A cysteine, set among valines and isoleucines on the strands of a GGDEF domain-containing protein from Aeromonas, marked the target site for a three-helix minibinder. All structures and outcomes described here came from computation, not from measurements of binding.

Target sequence: QTAPSVAVTQGRRSHDFLANLGNNAGVPCTVAILDIDNFKELNDRYGHEAGDLVLRQLAAAVCTVVREHDVFARIGGEEFALIIAGGSHDDSDDIFEKIRALIEELLIEYGEYTIQVTTSIGASVSTPADVEIGHLLRRADMALYQAKSAGKNRVIFEL

Starting binder: DRYESLMEALYLALEKEAEENPDDPEAVERFEQASEVVEAALQNKMSPEEAADAAFRLYFERR

Modelled complex:
Amino acid sequence: QTAPSVAVTQGRRSHDFLANLGNNAGVPCTVAILDIDNFKELNDRYGHEAGDLVLRQLAAAVCTVVREHDVFARIGGEEFALIIAGGSHDDSDDIFEKIRALIEELLIEYGEYTIQVTTSIGASVSTPADVEIGHLLRRADMALYQAKSAGKNRVIFEL
Amino acid sequence: DRYESLMEALYLALEKEAEENPDDPEAVERFEQASEVVEAALQNKMSPEEAADAAFRLYFERR
């Protein structure tokens, strides 16, 4: 609803908020993209119901590690994002490595099969130059690409 | 769309924060502002990336 919300706030409160988005200095945080290694091959081998189970169990495992203020979201078929407030490389590396290790250790039971997966994680720590979340996501994508290129099942930070 | 998914997750986080802290007027205001962002995105006044960024700032910038 465009006109009423903007028009109702012609005293500039809503206009000022929306108009000033993207003008502020960067938000201190760490953004990571997690991608399940070889997920297409997993679906090809076990079927999409197995893939869905893997996604659910991976998400449940991550939720045991993330903190209350952290944001964890599925952003694609096999991709998840994790946003951690204020994190430094050292603090964020501990969390992401804990997640990577936890996922590697999962034993996912599907019928007569026991499925194991790994994940690759690309992370970016915000800098004052990061004026939009898109900057952080693009760097996390670059780090993720590096993680996959280096052999998968690892955490890489892009500065 | 990645940004639509992020915006939804951030919106839900802001909603939960307001619901769990009804006596915190800033938490309530952040959620009300997030509702304006969602409305703007639904009306194509904001791209999905812009909306996700707005929700991201609402949730994390004040921490």
């Amino acid at each position: 609803q465009t006109a009423p919300s903007v028009a109702v706030t012609q005293g500039r409160r809503s206009h000022d908020f929306l108009a000033n988005l993207g003008n502020n200095a960067g938000v201190p945080c760490t953004v990571a993209i997690l991608d399940i290694d070889n997920f297409k091959e997993l679906n090809d081998r076990y079927g999409h119901e197995a893939g869905d189970l893997v996604l659910r169990q991976l998400a449940a495992a991550v939720c045991t590690v993330v903190r209350e203020h952290d944001v964890f979201a599925r952003i694609g078929g096999e991709e998840f994002a994790l946003i951690i407030a204020g994190g430094s490389h050292d603090d964020s590396d501990d969390i992401f490595e804990k997640i990577r290790a936890l996922i590697e250790e999962l034993l996912i039971e599907y019928g007569e099969y026991t499925i194991q997966v790994t994940t690759s994680i690309g992370a970016s720590v915000s800098t004052p130059a990061d004026v939009e979340i898109g900057h952080l996501l693009r760097r996390a994508d670059m780090a993720l690409y590096q993680a996959k290129s280096a052999g998968k099942n690892r955490v890489i930070f892009e500065l | 769309d990645r940004y639509e998914s992020l915006m939804e997750a951030l919106y839900l986080a802001l909603e939960k924060e307001a619901e769990e802290n009804p006596d915190d007027p800033e938490a309530v205001e952040r959620f009300e502002q997030a509702s304006e962002v969602v409305e703007a995105a639904l009306q194509n006044k904001m791209s999905p990336e812009e909306a996700a960024d707005a929700a991201f700032r609402l949730y994390f910038e004040r921490r």

In the starting model, helix 1 of the binder laid L6 and L10 against target V71, I75 and L137, while its R2 formed salt bridges with target E79 and D141. Helix 2 rested on target F17. Helix 3 set F56 against the cysteine, target C29, and F60 against target H69, V71, I83 and A85. Each variant was compared with the parent sequence, the best design up to that point.

## Variant 1: positions 57, 58 and 63

Replacing R with E at position 57, L with N at 58 and R with V at 63 made predicted binding far weaker. In the parent sequence, R57 hydrogen-bonded to the backbone of target A25 and V131, L58 touched target F17, and R63 bonded to target H69. The variant could not be placed reliably, and no single replacement could be blamed.

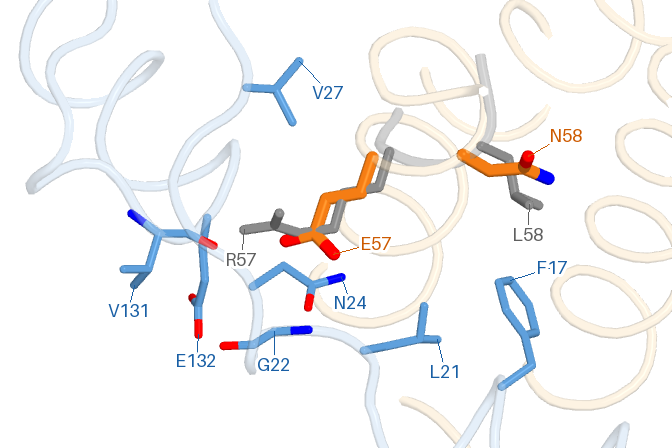
R to E at position 57 and L to N at 58, overlaid on the parent pose near target F17, V27 and V131, with old side chains gray, new ones orange and target residues blue. Only one of the repeated predictions is pictured each time, with dashes for its possible hydrogen bonds; the description keeps to bonds found in a majority of the models.

## Variant 2: position 60

With F to Y at position 60, predicted binding was weaker. The tyrosine left target H69, V71, I83 and A85 for C29 and V131, hydrogen-bonding to the backbone of target V27 as the binder shifted. Its hydroxyl probably needed a polar partner that the original, largely hydrophobic seat did not supply.

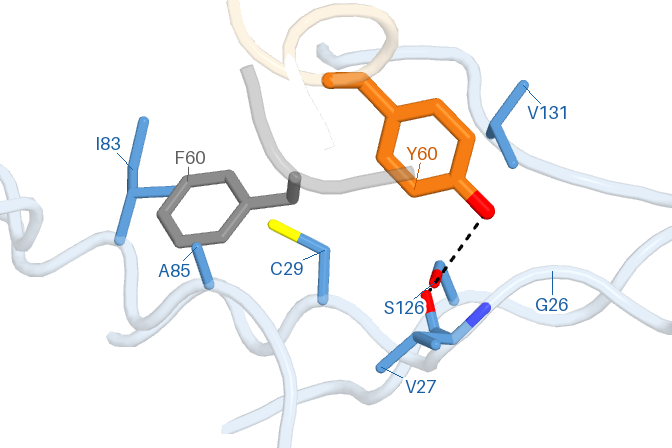
F to Y at position 60, with target V27, C29, I83 and V131.

## Variant 3: position 19

E to R at position 19 left predicted binding about the same. Neither side chain made lasting contact with the target from this part of helix 1, which probably explained why reversing the charge mattered so little.

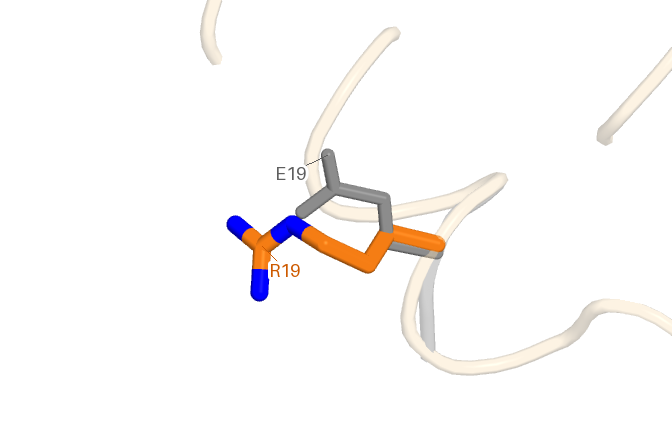
E to R at position 19, with the parent overlaid on the new pose and no target residue nearby.

## Variant 4: position 39

After E to Q at position 39, predicted binding was essentially unchanged. This helix 2 position had no steady target partner in either form. Elsewhere, binder E29 gained a salt bridge with target R13, while binder D53 approached the like charge of target E132.

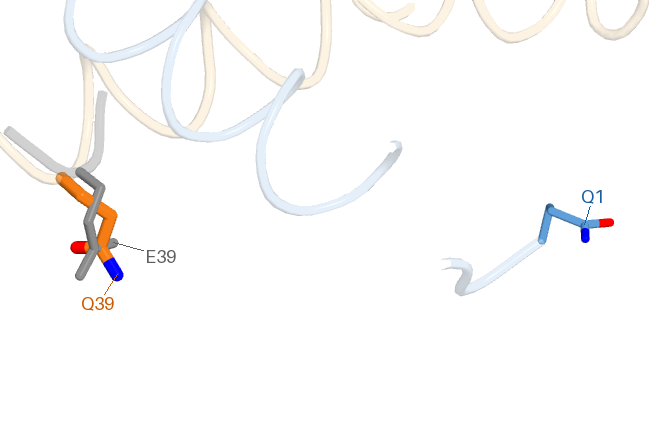
E to Q at position 39, with target Q1.

## Variant 5: positions 40, 53 and 59

Together, A to L at position 40, D to T at 53 and Y to H at 59 gave stronger predicted binding. L40 only grazed target S14 and L18. T53 kept the hydrogen bond to the backbone of target I133, and H59 held target H69 while giving up V71. Removing a negative charge beside target E132 may have helped, although no replacement was tested alone. All three entered the parent sequence.

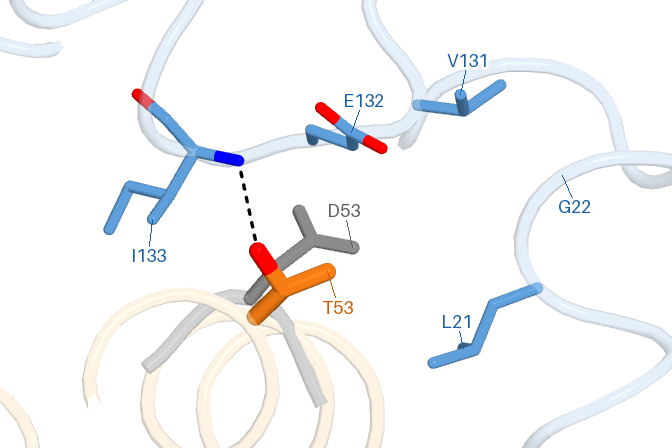
D to T at position 53, with target V131, E132 and I133.

## Variant 6: positions 6, 9 and 40

L to V at position 6, A to T at 9 and L to E at 40 weakened predicted binding greatly. L6 had packed against target I75 and L137, whereas the shorter valine scarcely reached the surface. T9 gained contact with target V71 and A73, and E40 bonded to target S14. Lost hydrophobic packing plausibly outweighed these additions.

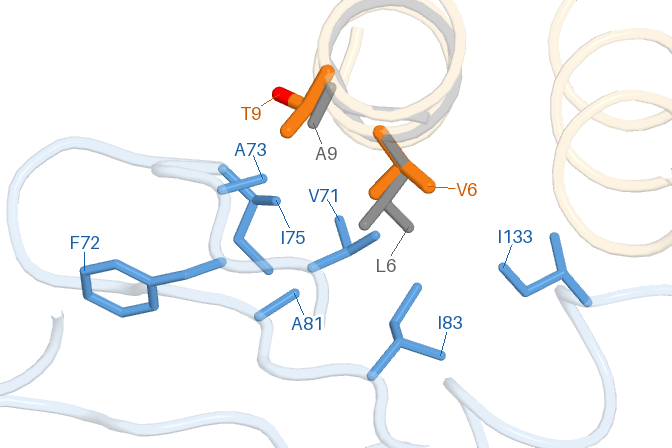
L to V at position 6 and A to T at 9, with target V71, A73 and I75.

## Variant 7: positions 3, 20 and 57

With Y to H at position 3, E to T at 20 and R to K at 57, predicted binding was weaker. H3 merely brushed target I133, G134 and L137, where tyrosine had packed. K57 kept a bond to the backbone of target V131 but lost target L21, A25 and V27. Either loss may have outweighed the removal of a like charge near target E68 by T20.

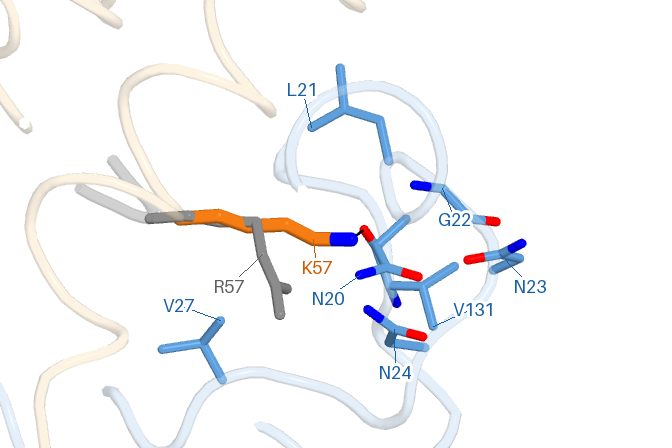
R to K at position 57, with target L21, V27 and V131.

## Variant 8: positions 13, 17 and 56

Combining A to F at position 13, E to Q at 17 and F to Y at 56 made predicted binding much weaker. F13 leaned on target H69, while Q17 lost the hydrogen bond to it. Y56 lost target V27 and I83, and binder L6 slipped off target I75 and L137. A hydroxyl may have suited the hydrophobic patch around target C29 poorly, but its effect was not isolated.

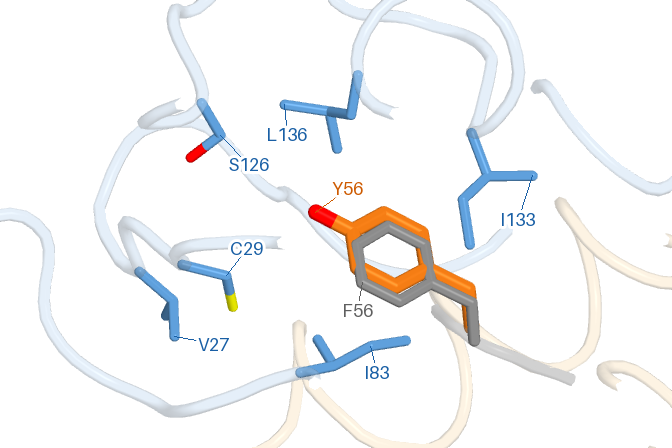
F to Y at position 56, with target C29, I83 and I133.

## Variant 9: positions 9, 10 and 49

A to V at position 9, L to F at 10 and E to D at 49 produced weaker predicted binding. V9 met target V71 and A73, F10 extended to target I83 and I133, and D49 stayed near the like charge of target E132. Binder F56 lost target I83, suggesting that the enlarged helix 1 residues competed with it for space.

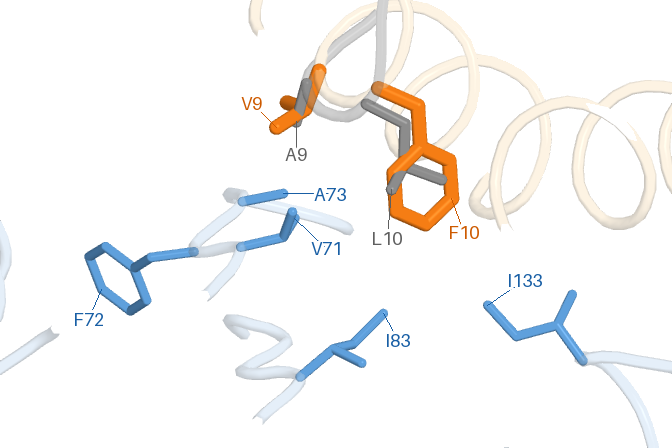
A to V at position 9 and L to F at 10, with target V71, A73 and I83.

## Variant 10: positions 2, 3 and 6

After R to L at position 2, Y to M at 3 and L to T at 6, predicted binding was far weaker. No dependable pose emerged. The original residues had covered target I75, I133 and L137 and paired with target E79 and D141, so the start of helix 1 probably served as an anchor.

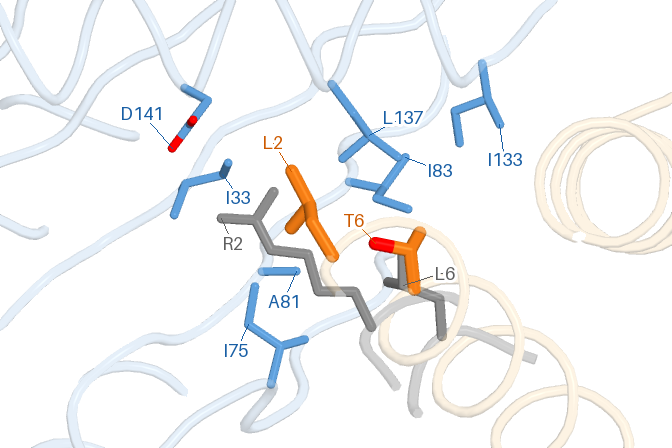
R to L at position 2 and L to T at 6, with target I75, L137 and D141.

## Variant 11: positions 6, 36 and 62

L to D at position 6, E to D at 36 and R to H at 62 sharply weakened predicted binding, and the binder's placement became uncertain. In the parent sequence, L6 lay against target I75 and L137, E36 paired with target R13, and R62 bonded to target H69. Burying a charge at position 6 was a likely cost, although the other replacements could have contributed.

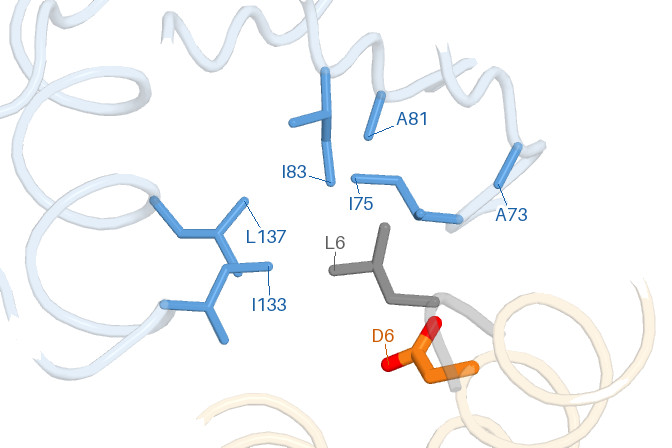
L to D at position 6, overlaid on the parent pose near target I75, I133 and L137.

## Variant 12: position 5

S to A at position 5 made no appreciable difference to predicted binding. Both small residues rested on target I75, so the serine hydroxyl appeared dispensable. Contacts around target F17 and L18 rearranged without evident net effect.

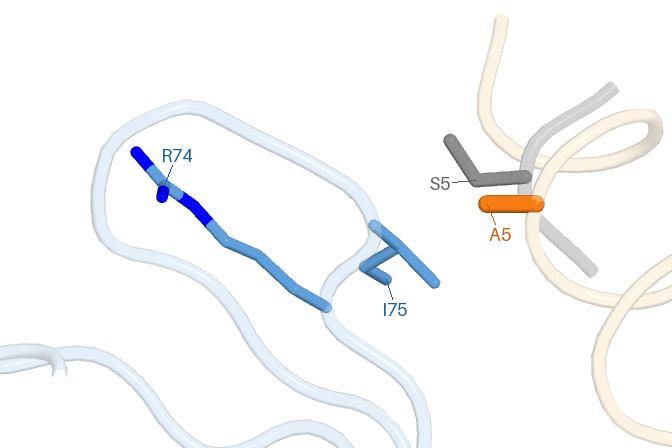
S to A at position 5, with target R74 and I75.

## Variant 13: positions 2, 10 and 60

With R to A at position 2, L to F at 10 and F to L at 60, predicted binding was much weaker. Alanine could not reproduce the salt bridges to target E79 and D141, and the other replacements both altered residues lying on target V71. Without a trustworthy pose, the cause remained unclear.

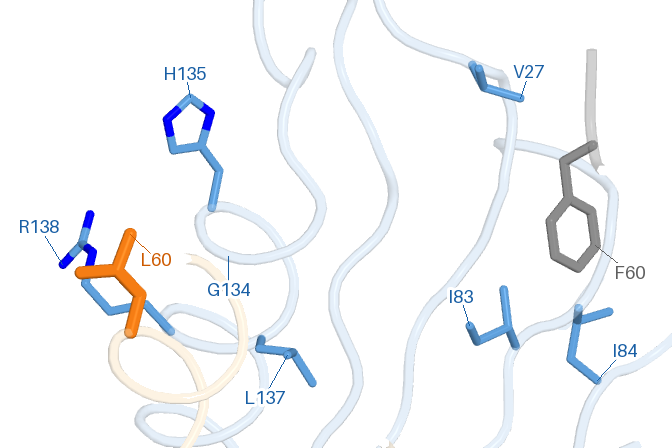
F to L at position 60, overlaid on the parent pose with target V27, I83 and I84.

## Variant 14: position 60

On its own, F to L at position 60 made predicted binding far weaker. The leucine touched target C29 and V131 instead of H69, V71, I83 and A85, and binder R57 and H59 lost hydrogen bonds. Taken with the tyrosine result, this suggested that the site preferred a large, wholly nonpolar ring.

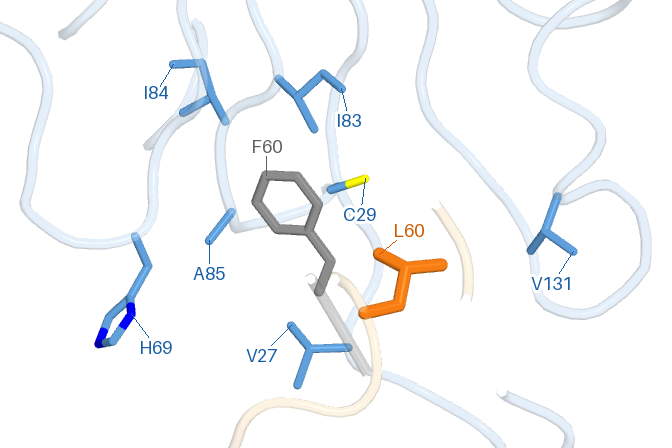
F to L at position 60, with target C29, H69, I83 and V131.

## Variant 15: position 56

F to L at position 56 made predicted binding stronger. Leucine kept target C29, I83 and I133 while releasing V27 and L136. Binder A52 now reached target I133, and binder F60 reached target C29. The smaller side chain perhaps let its helix 3 neighbors settle closer, so a replacement that was costly at position 60 helped one turn away. L56 joined the parent sequence.

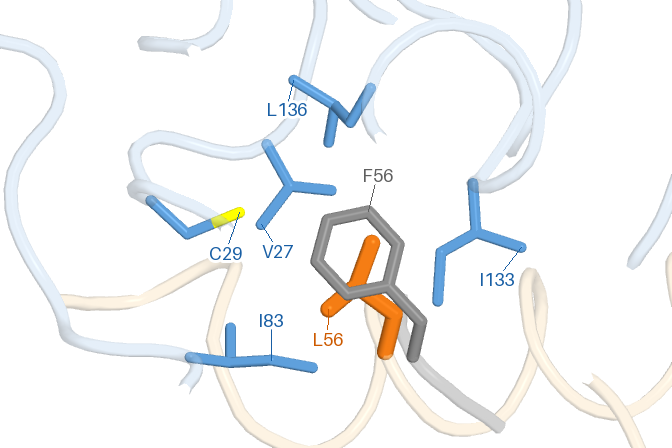
F to L at position 56, with target C29, I83 and I133.

## Variant 16: position 20

After E to K at position 20, predicted binding was weaker. Lysine turned a like-charge approach to target E68 into a salt bridge, which did not explain the result. However, the pose shifted and binder R57 lost its packing against target L21, so the new pairing may have come at the expense of fit elsewhere.

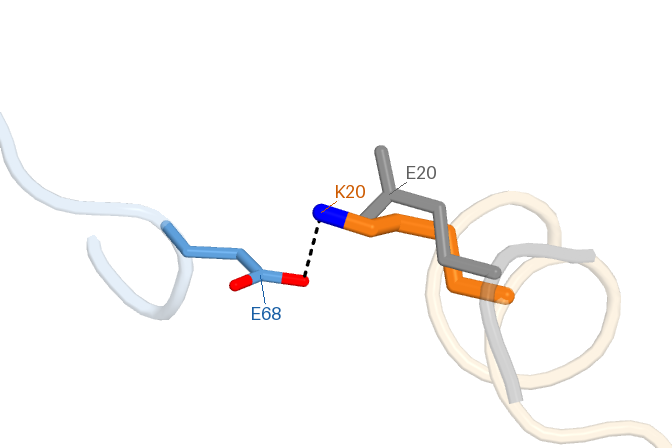
E to K at position 20, with target E68.

## Variant 17: position 57

R to H at position 57 left predicted binding much as it was. Histidine retained target L21 and V27, added target F17, and bonded to the target backbone at V131 instead of A25. It apparently preserved the mix of packing and hydrogen bonding that lysine had lacked. The parent sequence kept R57.

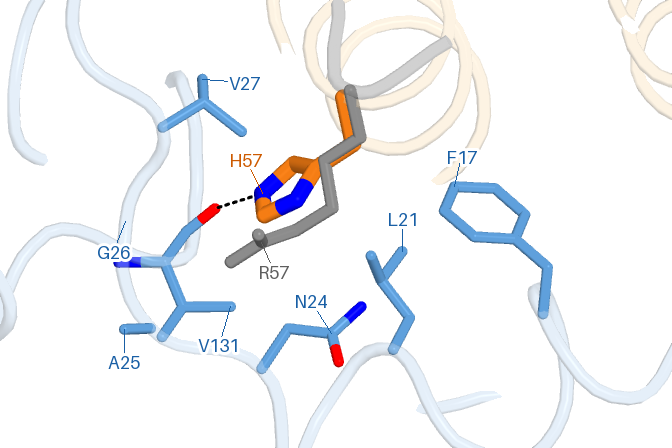
R to H at position 57, with target F17, L21, V27 and V131.

## Variant 18: positions 5, 49 and 61

With S to A at position 5, E to R at 49 and E to S at 61, predicted binding stayed about level. A5 still touched target I75. R49 paired with target E132 but approached the positive target R138, and S61 lost the hydrogen bond to target N24. Gains and losses may have canceled.

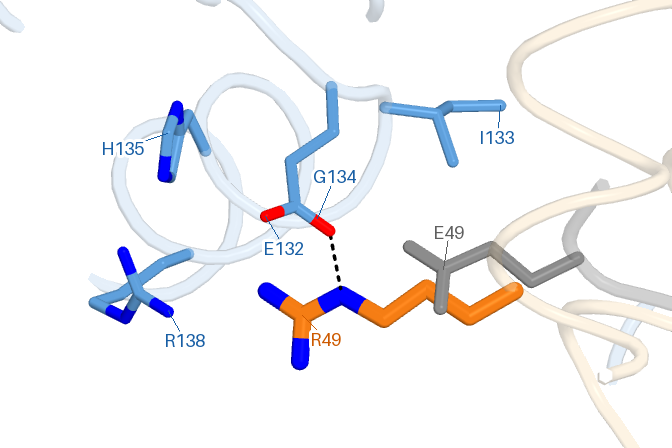
E to R at position 49, with target E132, G134 and R138.

## Variant 19: position 17

E to R at position 17 gave far weaker predicted binding. Binder E17 had bonded to target H69 in an earlier model but had no steady partner in this parent sequence, and the variant could not be placed with confidence. The contacts did not explain so large a loss.

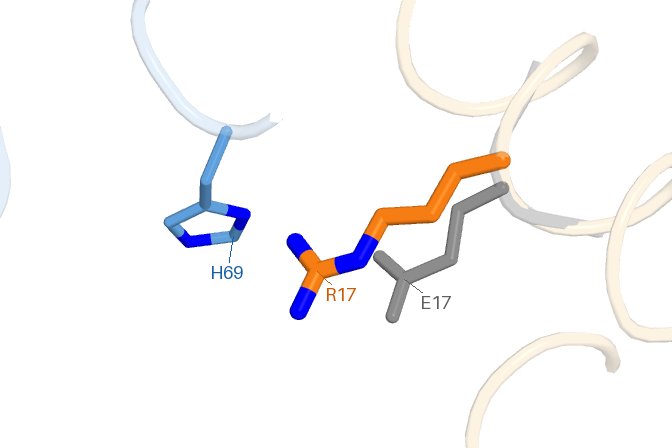
E to R at position 17, overlaid on the parent pose near target H69.

## The resulting design

The best design was variant 15, with stronger predicted binding than the start and a confidently modeled interface. It carried A to L at position 40, D to T at 53, F to L at 56 and Y to H at 59.

Final binder: DRYESLMEALYLALEKEAEENPDDPEAVERFEQASEVVELALQNKMSPEEAATAALRLHFERR

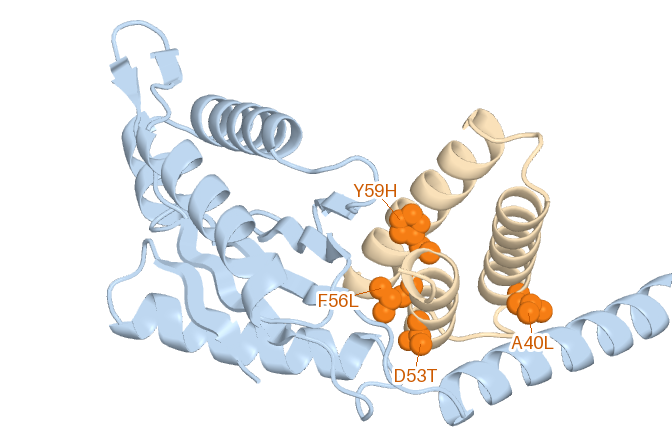
The final complex, with the target pale blue, the binder pale orange and side chains that differ from the start as orange spheres.

The predictions favored a closely fitted hydrophobic center on helix 3: phenylalanine at binder position 60 against target H69, V71, I83 and A85, and the smaller leucine at 56 against target C29, I83 and I133. On helix 1 they favored keeping Y3, L6 and L10 on the target's nonpolar surface and R2 beside target E79 and D141, although that evidence came from combined replacements. At the rim, binder position 57 accepted arginine or histidine, each able to pack and to bond to the target backbone. Binder T53 beside target E132 and H59 beside target H69 were favored as a group with L40.

The predictions disfavored tyrosine or leucine at binder position 60, arginine at 17 and lysine at 20. They also disfavored combinations that put a short or polar residue at 6, tyrosine at 56, or extra bulk at 9 and 10. Binder positions 5, 19 and 39 tolerated the replacements tried. Overall, the models favored preserving the hydrophobic fit over adding salt bridges around its edge.